User: The surface this binder covers is a patch of strands and adjoining loops on the ATP synthase epsilon chain of a Chthoniobacterales bacterium. What holds the 66-residue minibinder there?

Target: MAAKIHFEIVSPAGVSRSGEVDMVVLPTTTGEIGVLPHHEPVMTMLEPGEMAVTHDGKTTYAALGEGFAQITPGRISILTDMVAGEGEIDEDAVAKAVERAQTALANAANLSDEEASALEAGLKRNLAMLGVKRRRRSA

Starting binder: SEEKREKQKEWLQRFLELLKEHADEFSIEEMVKKLQRMAESIDDDDLLEEFLKEYREIIKEIKKRR

Modelled complex:
């Protein structure tokens, strides 16, 4: 039998995604990690970014927010504050949110550390969503 | 709704258990920043207050171990 990875993504909205796949690429705080079925056990922090899932030769993408991934052989459990697939992303709304956050951060001298951190976190999540949506436009 | 609240509660509980089991693998500064960012996704003040109370206890125990 071909080895698969069972993955599960849990967000504040509940179990958002689960399935059996061949490979998952996750955005971690130390870079991207590629997970195959027999990957060694590891726990890592996720950074907002693009998750890539490969199943039967087809790769699909979703945006992840802040979170953690627990990896064991044959299983990935993801805890995140946001997961959004291509069809769940309103590109125009997200692009406007990115522009507003970038403008606010350009005026960082008027922001507290907490205000700047909140804007940066939101910006990272929205940039992940734009990346997923706009990936189809690149040749 | 009660379903939304229960899902948020389950998510927070999984997060706390993950931290308890793996806290030694992460810096305290990284955990604090991640908490602040992830807490923004919770819109129930009572749940957030309960979560922050347990989170602070976990951080205190981690600091005592180091």

Reply: The structures are computed, and every verdict rests on a predicted interface, not a measured affinity. The target offers nonpolar side chains at Val10, Pro12, Met43, Met45, Phe68 and Leu79, with acidic Glu8 and Glu66 nearby. The binder's first two helices cover the nonpolar patch with residues such as Trp11, Leu18 and Met38, while its Arg14, Lys34 and Arg37 pair with the acids. Each step makes swaps in the parent, meaning the best binder so far.

User: Is binding to the target enhanced by the Met38→Tyr variant?

Reply: No, predicted binding is diminished. In the second helix, the binder's Met38 lies against target Glu66, Gly67, Phe68 and Asp81. With tyrosine, the binder cannot be placed reliably. A rigid ring may fit this spot less well than a flexible chain.

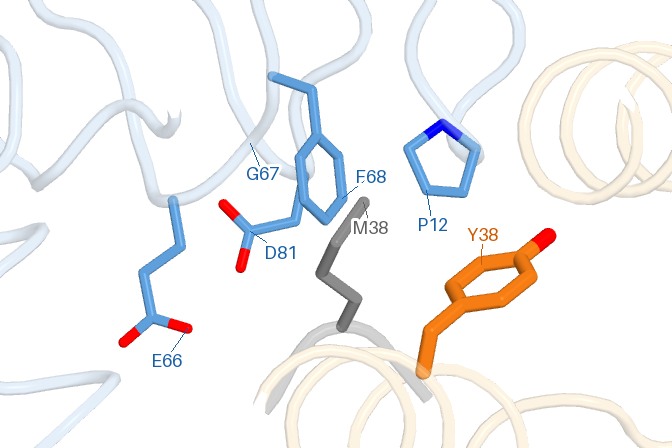
Met38→Tyr, with the old side chain gray, the new one orange, and target residues including Glu66, Phe68 and Asp81 blue. Each close-up shows one of several predicted models, with close polar atoms joined by dashes; only those that persist from model to model count as bonds in the text.

User: Phe15→Gly with Ser41→Leu: keep or toss, binding-wise?

Reply: Keep; predicted binding improves greatly, and this becomes the parent. In the first helix, binder Phe15 rests on target Phe68, whereas glycine only grazes target Leu79. In the second, leucine turns serine's faint contact with target Pro12 and Asp81 into packing. Binder Gln8 gains a hydrogen bond to target Pro12's backbone, while binder Trp11 loses its hold on target Thr80. Removing the ring may let the helices settle differently, but neither swap is tested alone here.

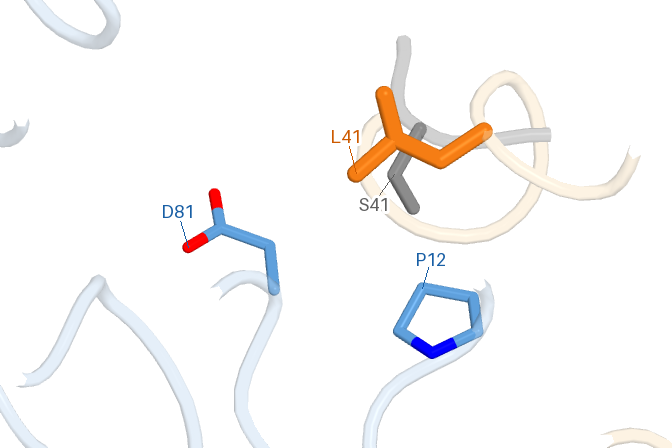
Ser41→Leu beside target Pro12 and Asp81.

User: True or false: Leu18→Thr with Met38→Leu would boost the binder's affinity.

Reply: False; predicted affinity goes down sharply. The parent's Leu18, in the first helix, meets target Phe68 and Gln70, and its Met38 meets target Gly67, Thr80 and Asp81. The variant has no dependable placement. Threonine offers less nonpolar surface and leucine less reach, so either could be responsible.

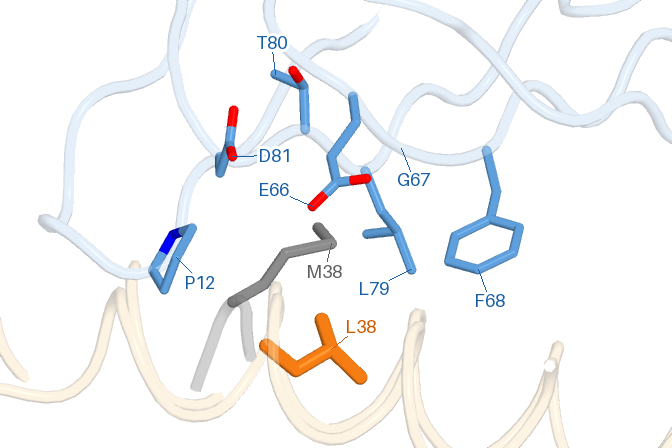
Met38→Leu, overlaid on the parent's pose, near target Gly67, Thr80 and Asp81.

User: Would the Gln8→Thr variant bind better or worse than the parent?

Reply: Far worse, by prediction. Binder Gln8 reaches from the first helix to hydrogen-bond with target Pro12's backbone, and with threonine the docking becomes uncertain. Threonine is probably too short for that bond, and it also suits helices less well.

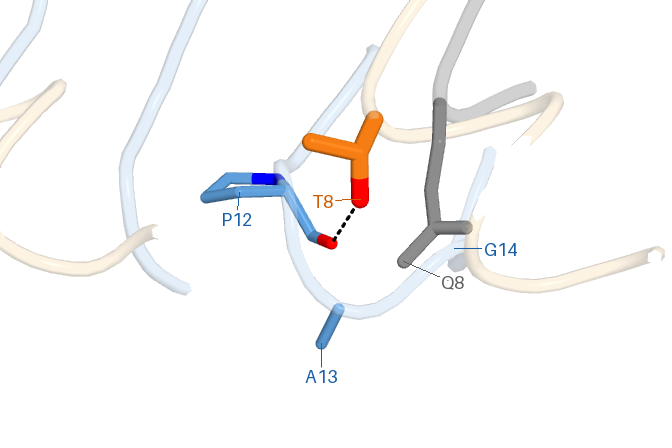
Gln8→Thr beside target Pro12, Ala13 and Gly14.

User: Is binding enhanced by Trp11→Lys?

Reply: No, modelled binding is greatly diminished. The binder's first-helix tryptophan spreads over target Val10, Ser11, Pro12 and Leu79, while the lysine variant finds no clear seat. A narrow, charged side chain is likely a poor substitute for a broad ring on this mostly nonpolar surface.

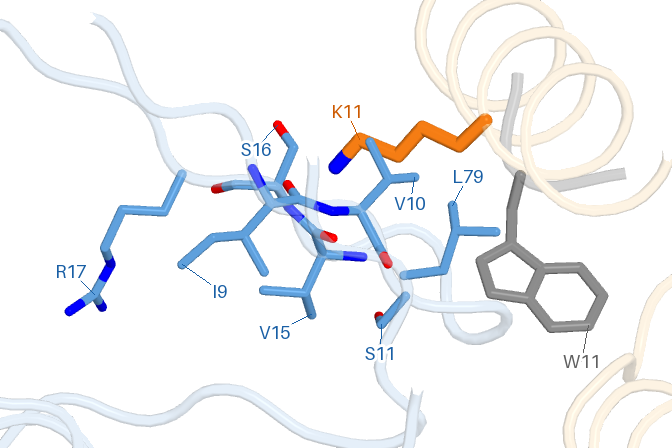
Wild-card-free overlay aside, Trp11→Lys is shown on the parent's pose near target Val10, Ser11 and Leu79.

User: Lys4→Tyr with Glu21→Asp: keep or toss?

Reply: Toss; predicted binding worsens greatly. Toward opposite ends of the first helix, binder Lys4 brushes target Ala13 and Gly14, and binder Glu21 hydrogen-bonds to target Gln70. The new contacts cannot be trusted. Aspartate may be too short for the bond, though the tyrosine could also contribute.

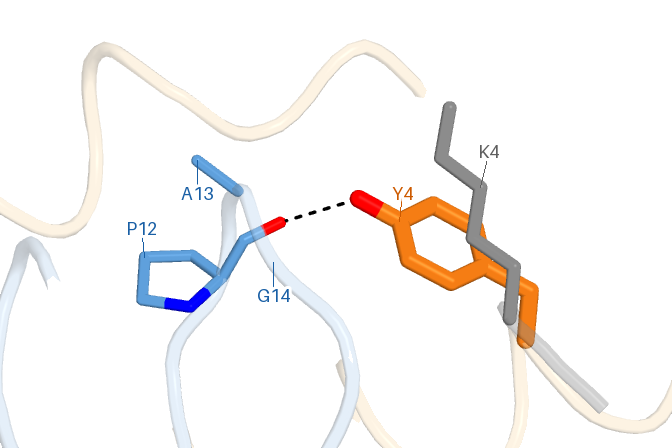
Lys4→Tyr near target Pro12, Ala13 and Gly14.

User: True or false: Glu30→Asp would boost affinity.

Reply: False; computed affinity goes down. Glu30, in the binder's second helix, leans on target Met45, which aspartate hardly reaches. The charge is unchanged, so side-chain length seems to be what matters.

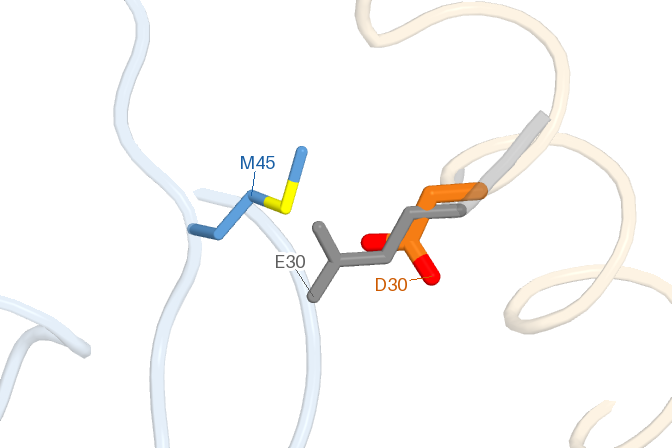
Glu30→Asp beside target Met45.

User: Would Ile42→His bind better or worse than the parent?

Reply: Much worse, in the prediction. Ile42 sits in a binder loop against target Pro12, and histidine leaves the complex poorly defined. Proline's nonpolar ring plausibly prefers a hydrocarbon neighbour to a polar one.

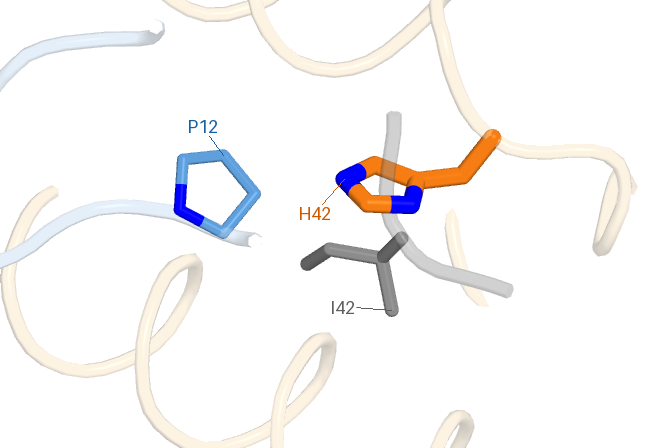
Ile42→His beside target Pro12.

User: Is binding enhanced by combining Lys4→Ile, Gln8→Thr and Leu18→Thr?

Reply: No, predicted binding is strongly diminished. In the parent, these positions respectively skim target Ala13 and Gly14, bond to target Pro12, and cover target Phe68 and Gln70. No reliable arrangement emerges for the variant. Gln8→Thr is damaging alone and could be enough to explain this.

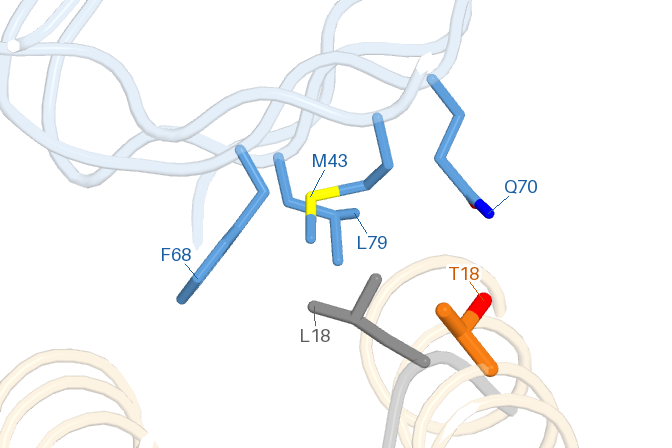
Leu18→Thr, overlaid on the parent's pose, near target Phe68 and Gln70.

User: Trp11→Asn with Ser27→Ile: keep or toss?

Reply: Toss; binding is expected to worsen greatly, and the binder's position becomes unclear. Its Ser27, in the second helix, only grazes target Met45, whereas its Trp11 spans target Val10, Pro12 and Leu79. Losing the ring is the likelier cause, given the result with lysine.

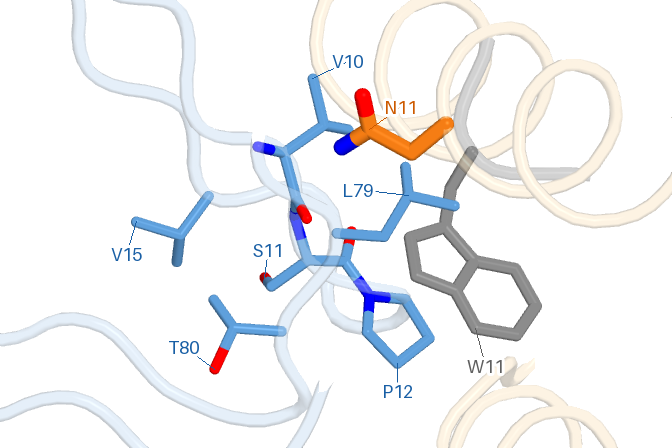
Trp11→Asn, overlaid on the parent's pose, near target Val10, Pro12 and Leu79.

User: True or false: Arg14→Tyr with Met31→Phe would boost affinity.

Reply: False; predicted affinity falls steeply. Binder Arg14, in the first helix, forms a salt bridge with target Glu8 and a hydrogen bond with target Ser77. Binder Met31, in the second, touches target Met43 and Phe68. The variant docks unconvincingly, perhaps through the lost charge pair, crowding by phenylalanine, or both.

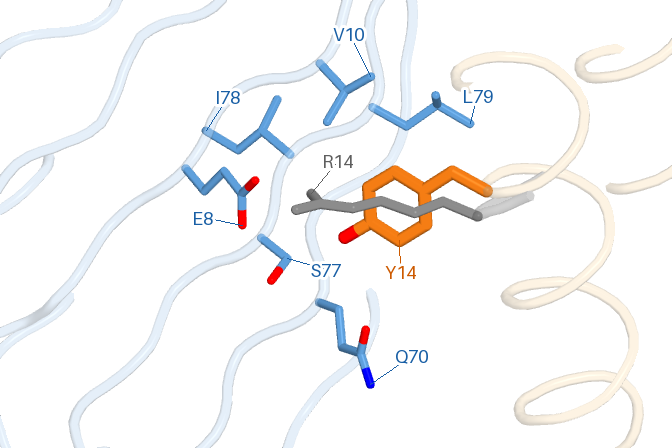
Arg14→Tyr near target Glu8, Ser77 and Leu79.

User: Would Leu41→Ser, Tyr55→Arg and Ile59→Leu together bind better or worse than the parent?

Reply: Better, by prediction, and all three carry forward. Binder position 41 returns to serine, with only a light touch on target Pro12 and Asp81. The other two lie in the third helix, without steady target contact before or after. Elsewhere, binder Trp11 gains a hydrogen bond to target Val10's backbone, and binder Gln8 trades its bond to target Pro12 for packing. Contacts at the swapped positions do not explain the gain, but leucine at 41 is evidently dispensable in this combination.

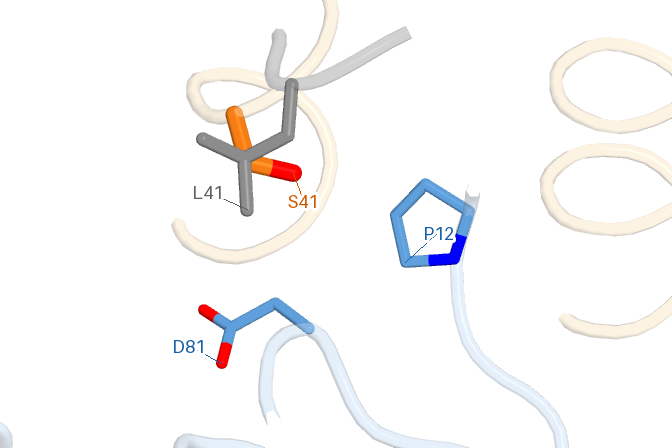
Leu41→Ser beside target Pro12 and Asp81.

User: Is binding enhanced by His22→Trp with Met38→Leu?

Reply: No, modelled binding is greatly diminished. At position 22 in the binder's first helix, tryptophan keeps histidine's contact with target Met43 and adds target Thr44 and Phe68. Leucine at 38 retains target Glu66, Phe68 and Asp81 but loses target Gly67, Leu79 and Thr80. Binder Lys34 also loses its salt bridge with target Glu47. The losses may outweigh the added packing, or the tryptophan may itself be disruptive.

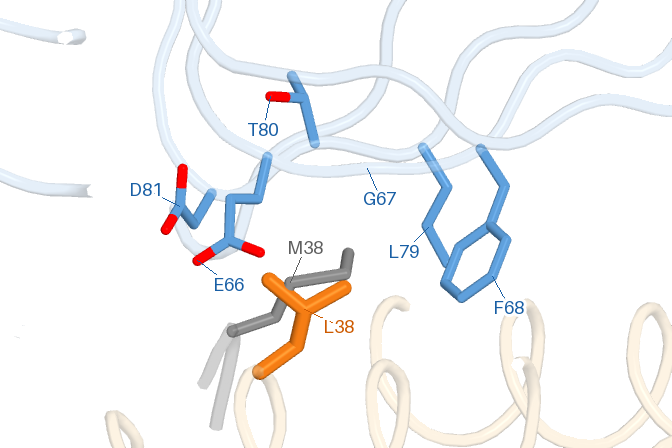
Met38→Leu among target Gly67, Phe68, Leu79 and Thr80.

User: Lys4→Ile with Trp11→Lys: keep or toss?

Reply: Toss; computed binding worsens severely, leaving no trustworthy placement. The parent's Lys4 has no steady partner, but its Trp11 covers target Pro12 and Leu79 and bonds to the backbone of target Val10 and Thr80. Removing tryptophan again looks like the main problem.

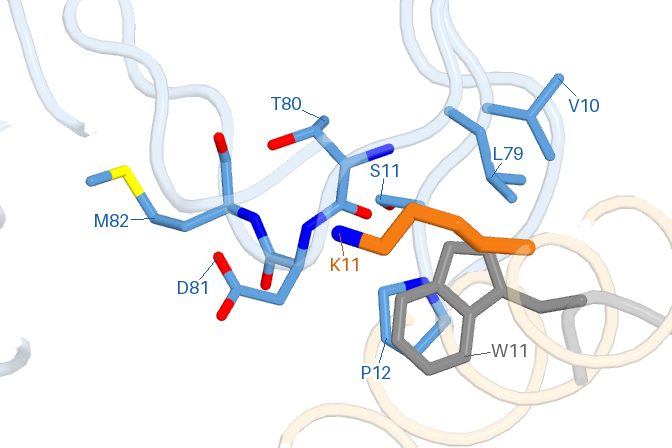
Trp11→Lys, overlaid on the parent's pose, near target Val10, Pro12 and Thr80.

User: True or false: Leu35→Met would boost affinity.

Reply: True, predicted affinity goes up, and this becomes the parent. Both side chains reach from the second helix to target Phe68. With methionine, binder Glu21 gains a hydrogen bond to target Gln70 and binder Met31 picks up target Met43 and Met45. Meanwhile, binder Gln8 and Phe26 release target Pro12 and Met43, respectively. The unbranched chain may let nearby residues settle more snugly.

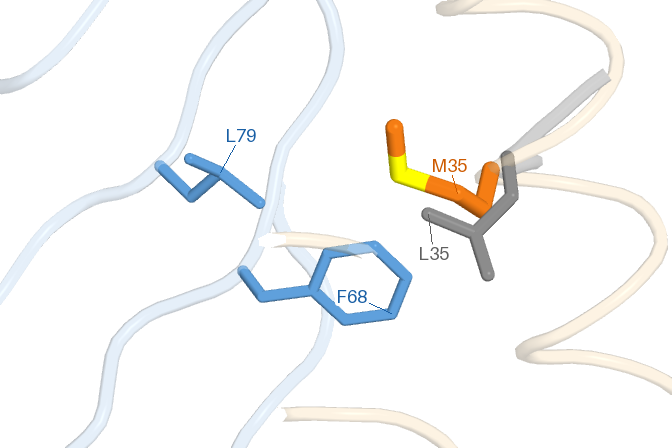
Leu35→Met beside target Phe68 and Leu79.

User: Would Lys4→Ile, Arg14→Asn and Glu30→Arg together bind better or worse than the parent?

Reply: Far worse, as modelled, with no settled docking. Binder Lys4 makes no lasting contact, but binder Arg14 pairs with target Glu8 and lies on target Val10 and Leu79, and binder Glu30 rests on target Met45. Asparagine lacks arginine's charge and reach, a plausible cause that this step does not isolate.

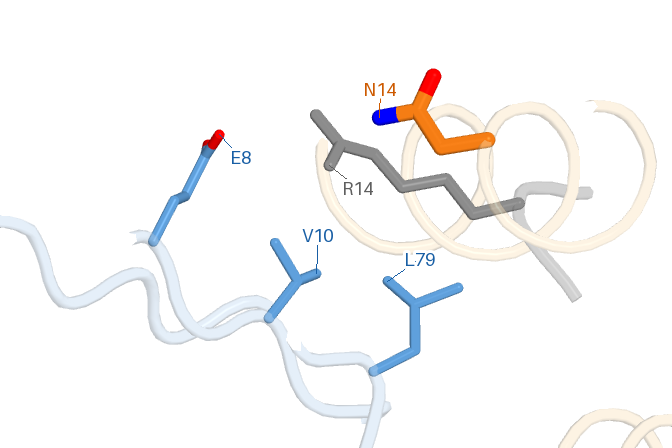
Arg14→Asn near target Glu8, Val10 and Leu79.

User: Is binding enhanced by Lys4→Ile, His22→Trp and Met38→Leu?

Reply: No, predicted binding is greatly diminished. The parent's His22 touches target Met43, and its Met38 spans target Glu66 to Phe68 and Leu79 to Asp81. The variant's contacts are too uncertain to read. The swaps at those two positions already fare badly together, and changing the largely unengaged binder Lys4 brings no rescue.

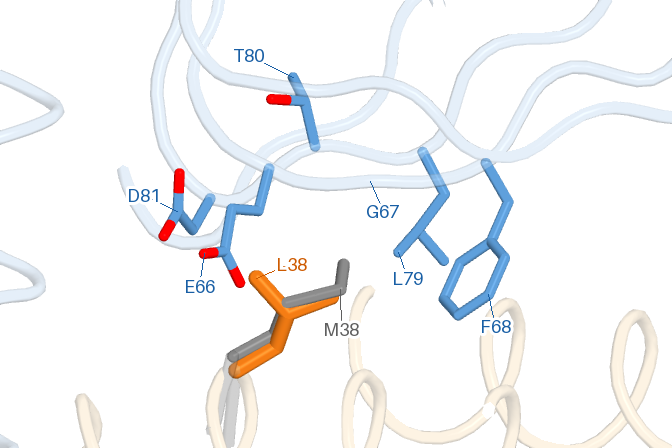
Met38→Leu near target Glu66, Phe68, Leu79 and Asp81.

User: Which design is best overall?

Reply: The one carrying Phe15→Gly, Leu35→Met, Tyr55→Arg and Ile59→Leu. It is predicted to bind far better than the start, with a confidently modelled interface.

Final binder: SEEKREKQKEWLQRGLELLKEHADEFSIEEMVKKMQRMAESIDDDDLLEEFLKERREILKEIKKRR

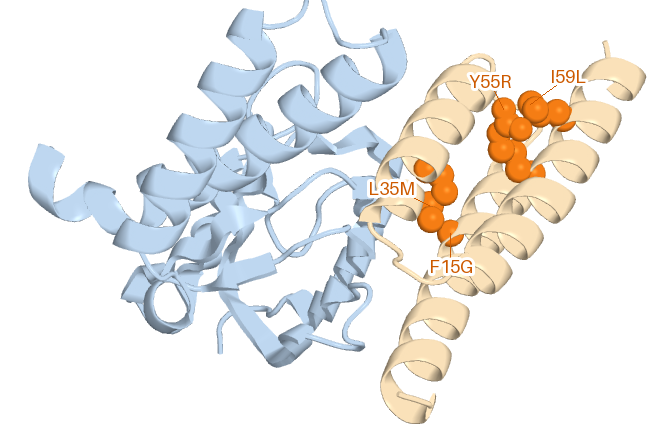
The final complex, with the target pale blue, the binder pale orange, and side chains that differ from the start as orange spheres.

User: What does this target want from a binder?

Reply: The predictions favor a broad aromatic ring at binder position 11, where tryptophan covers target Val10, Pro12 and Leu79 and bonds to target Thr80's backbone. Around target Phe68, they favor binder Leu18 and flexible methionines at 31, 35 and 38. Glycine at binder position 15 accompanies this arrangement, though its own contribution is never isolated. Nonpolar binder Ile42 suits target Pro12.

For polar contacts, they favor long side chains: binder Arg14 for target Glu8, binder Lys34 for target Glu47 and Glu66, binder Arg37 for target Glu66, and binder Glu21 for target Gln70.

Single swaps in the binder argue against lysine at 11, tyrosine at 38, histidine at 42, and shortening Gln8 or Glu30. Replacing its Arg14, or using threonine at 18 or leucine at 38, also looks unfavorable, though that evidence comes only from combined swaps.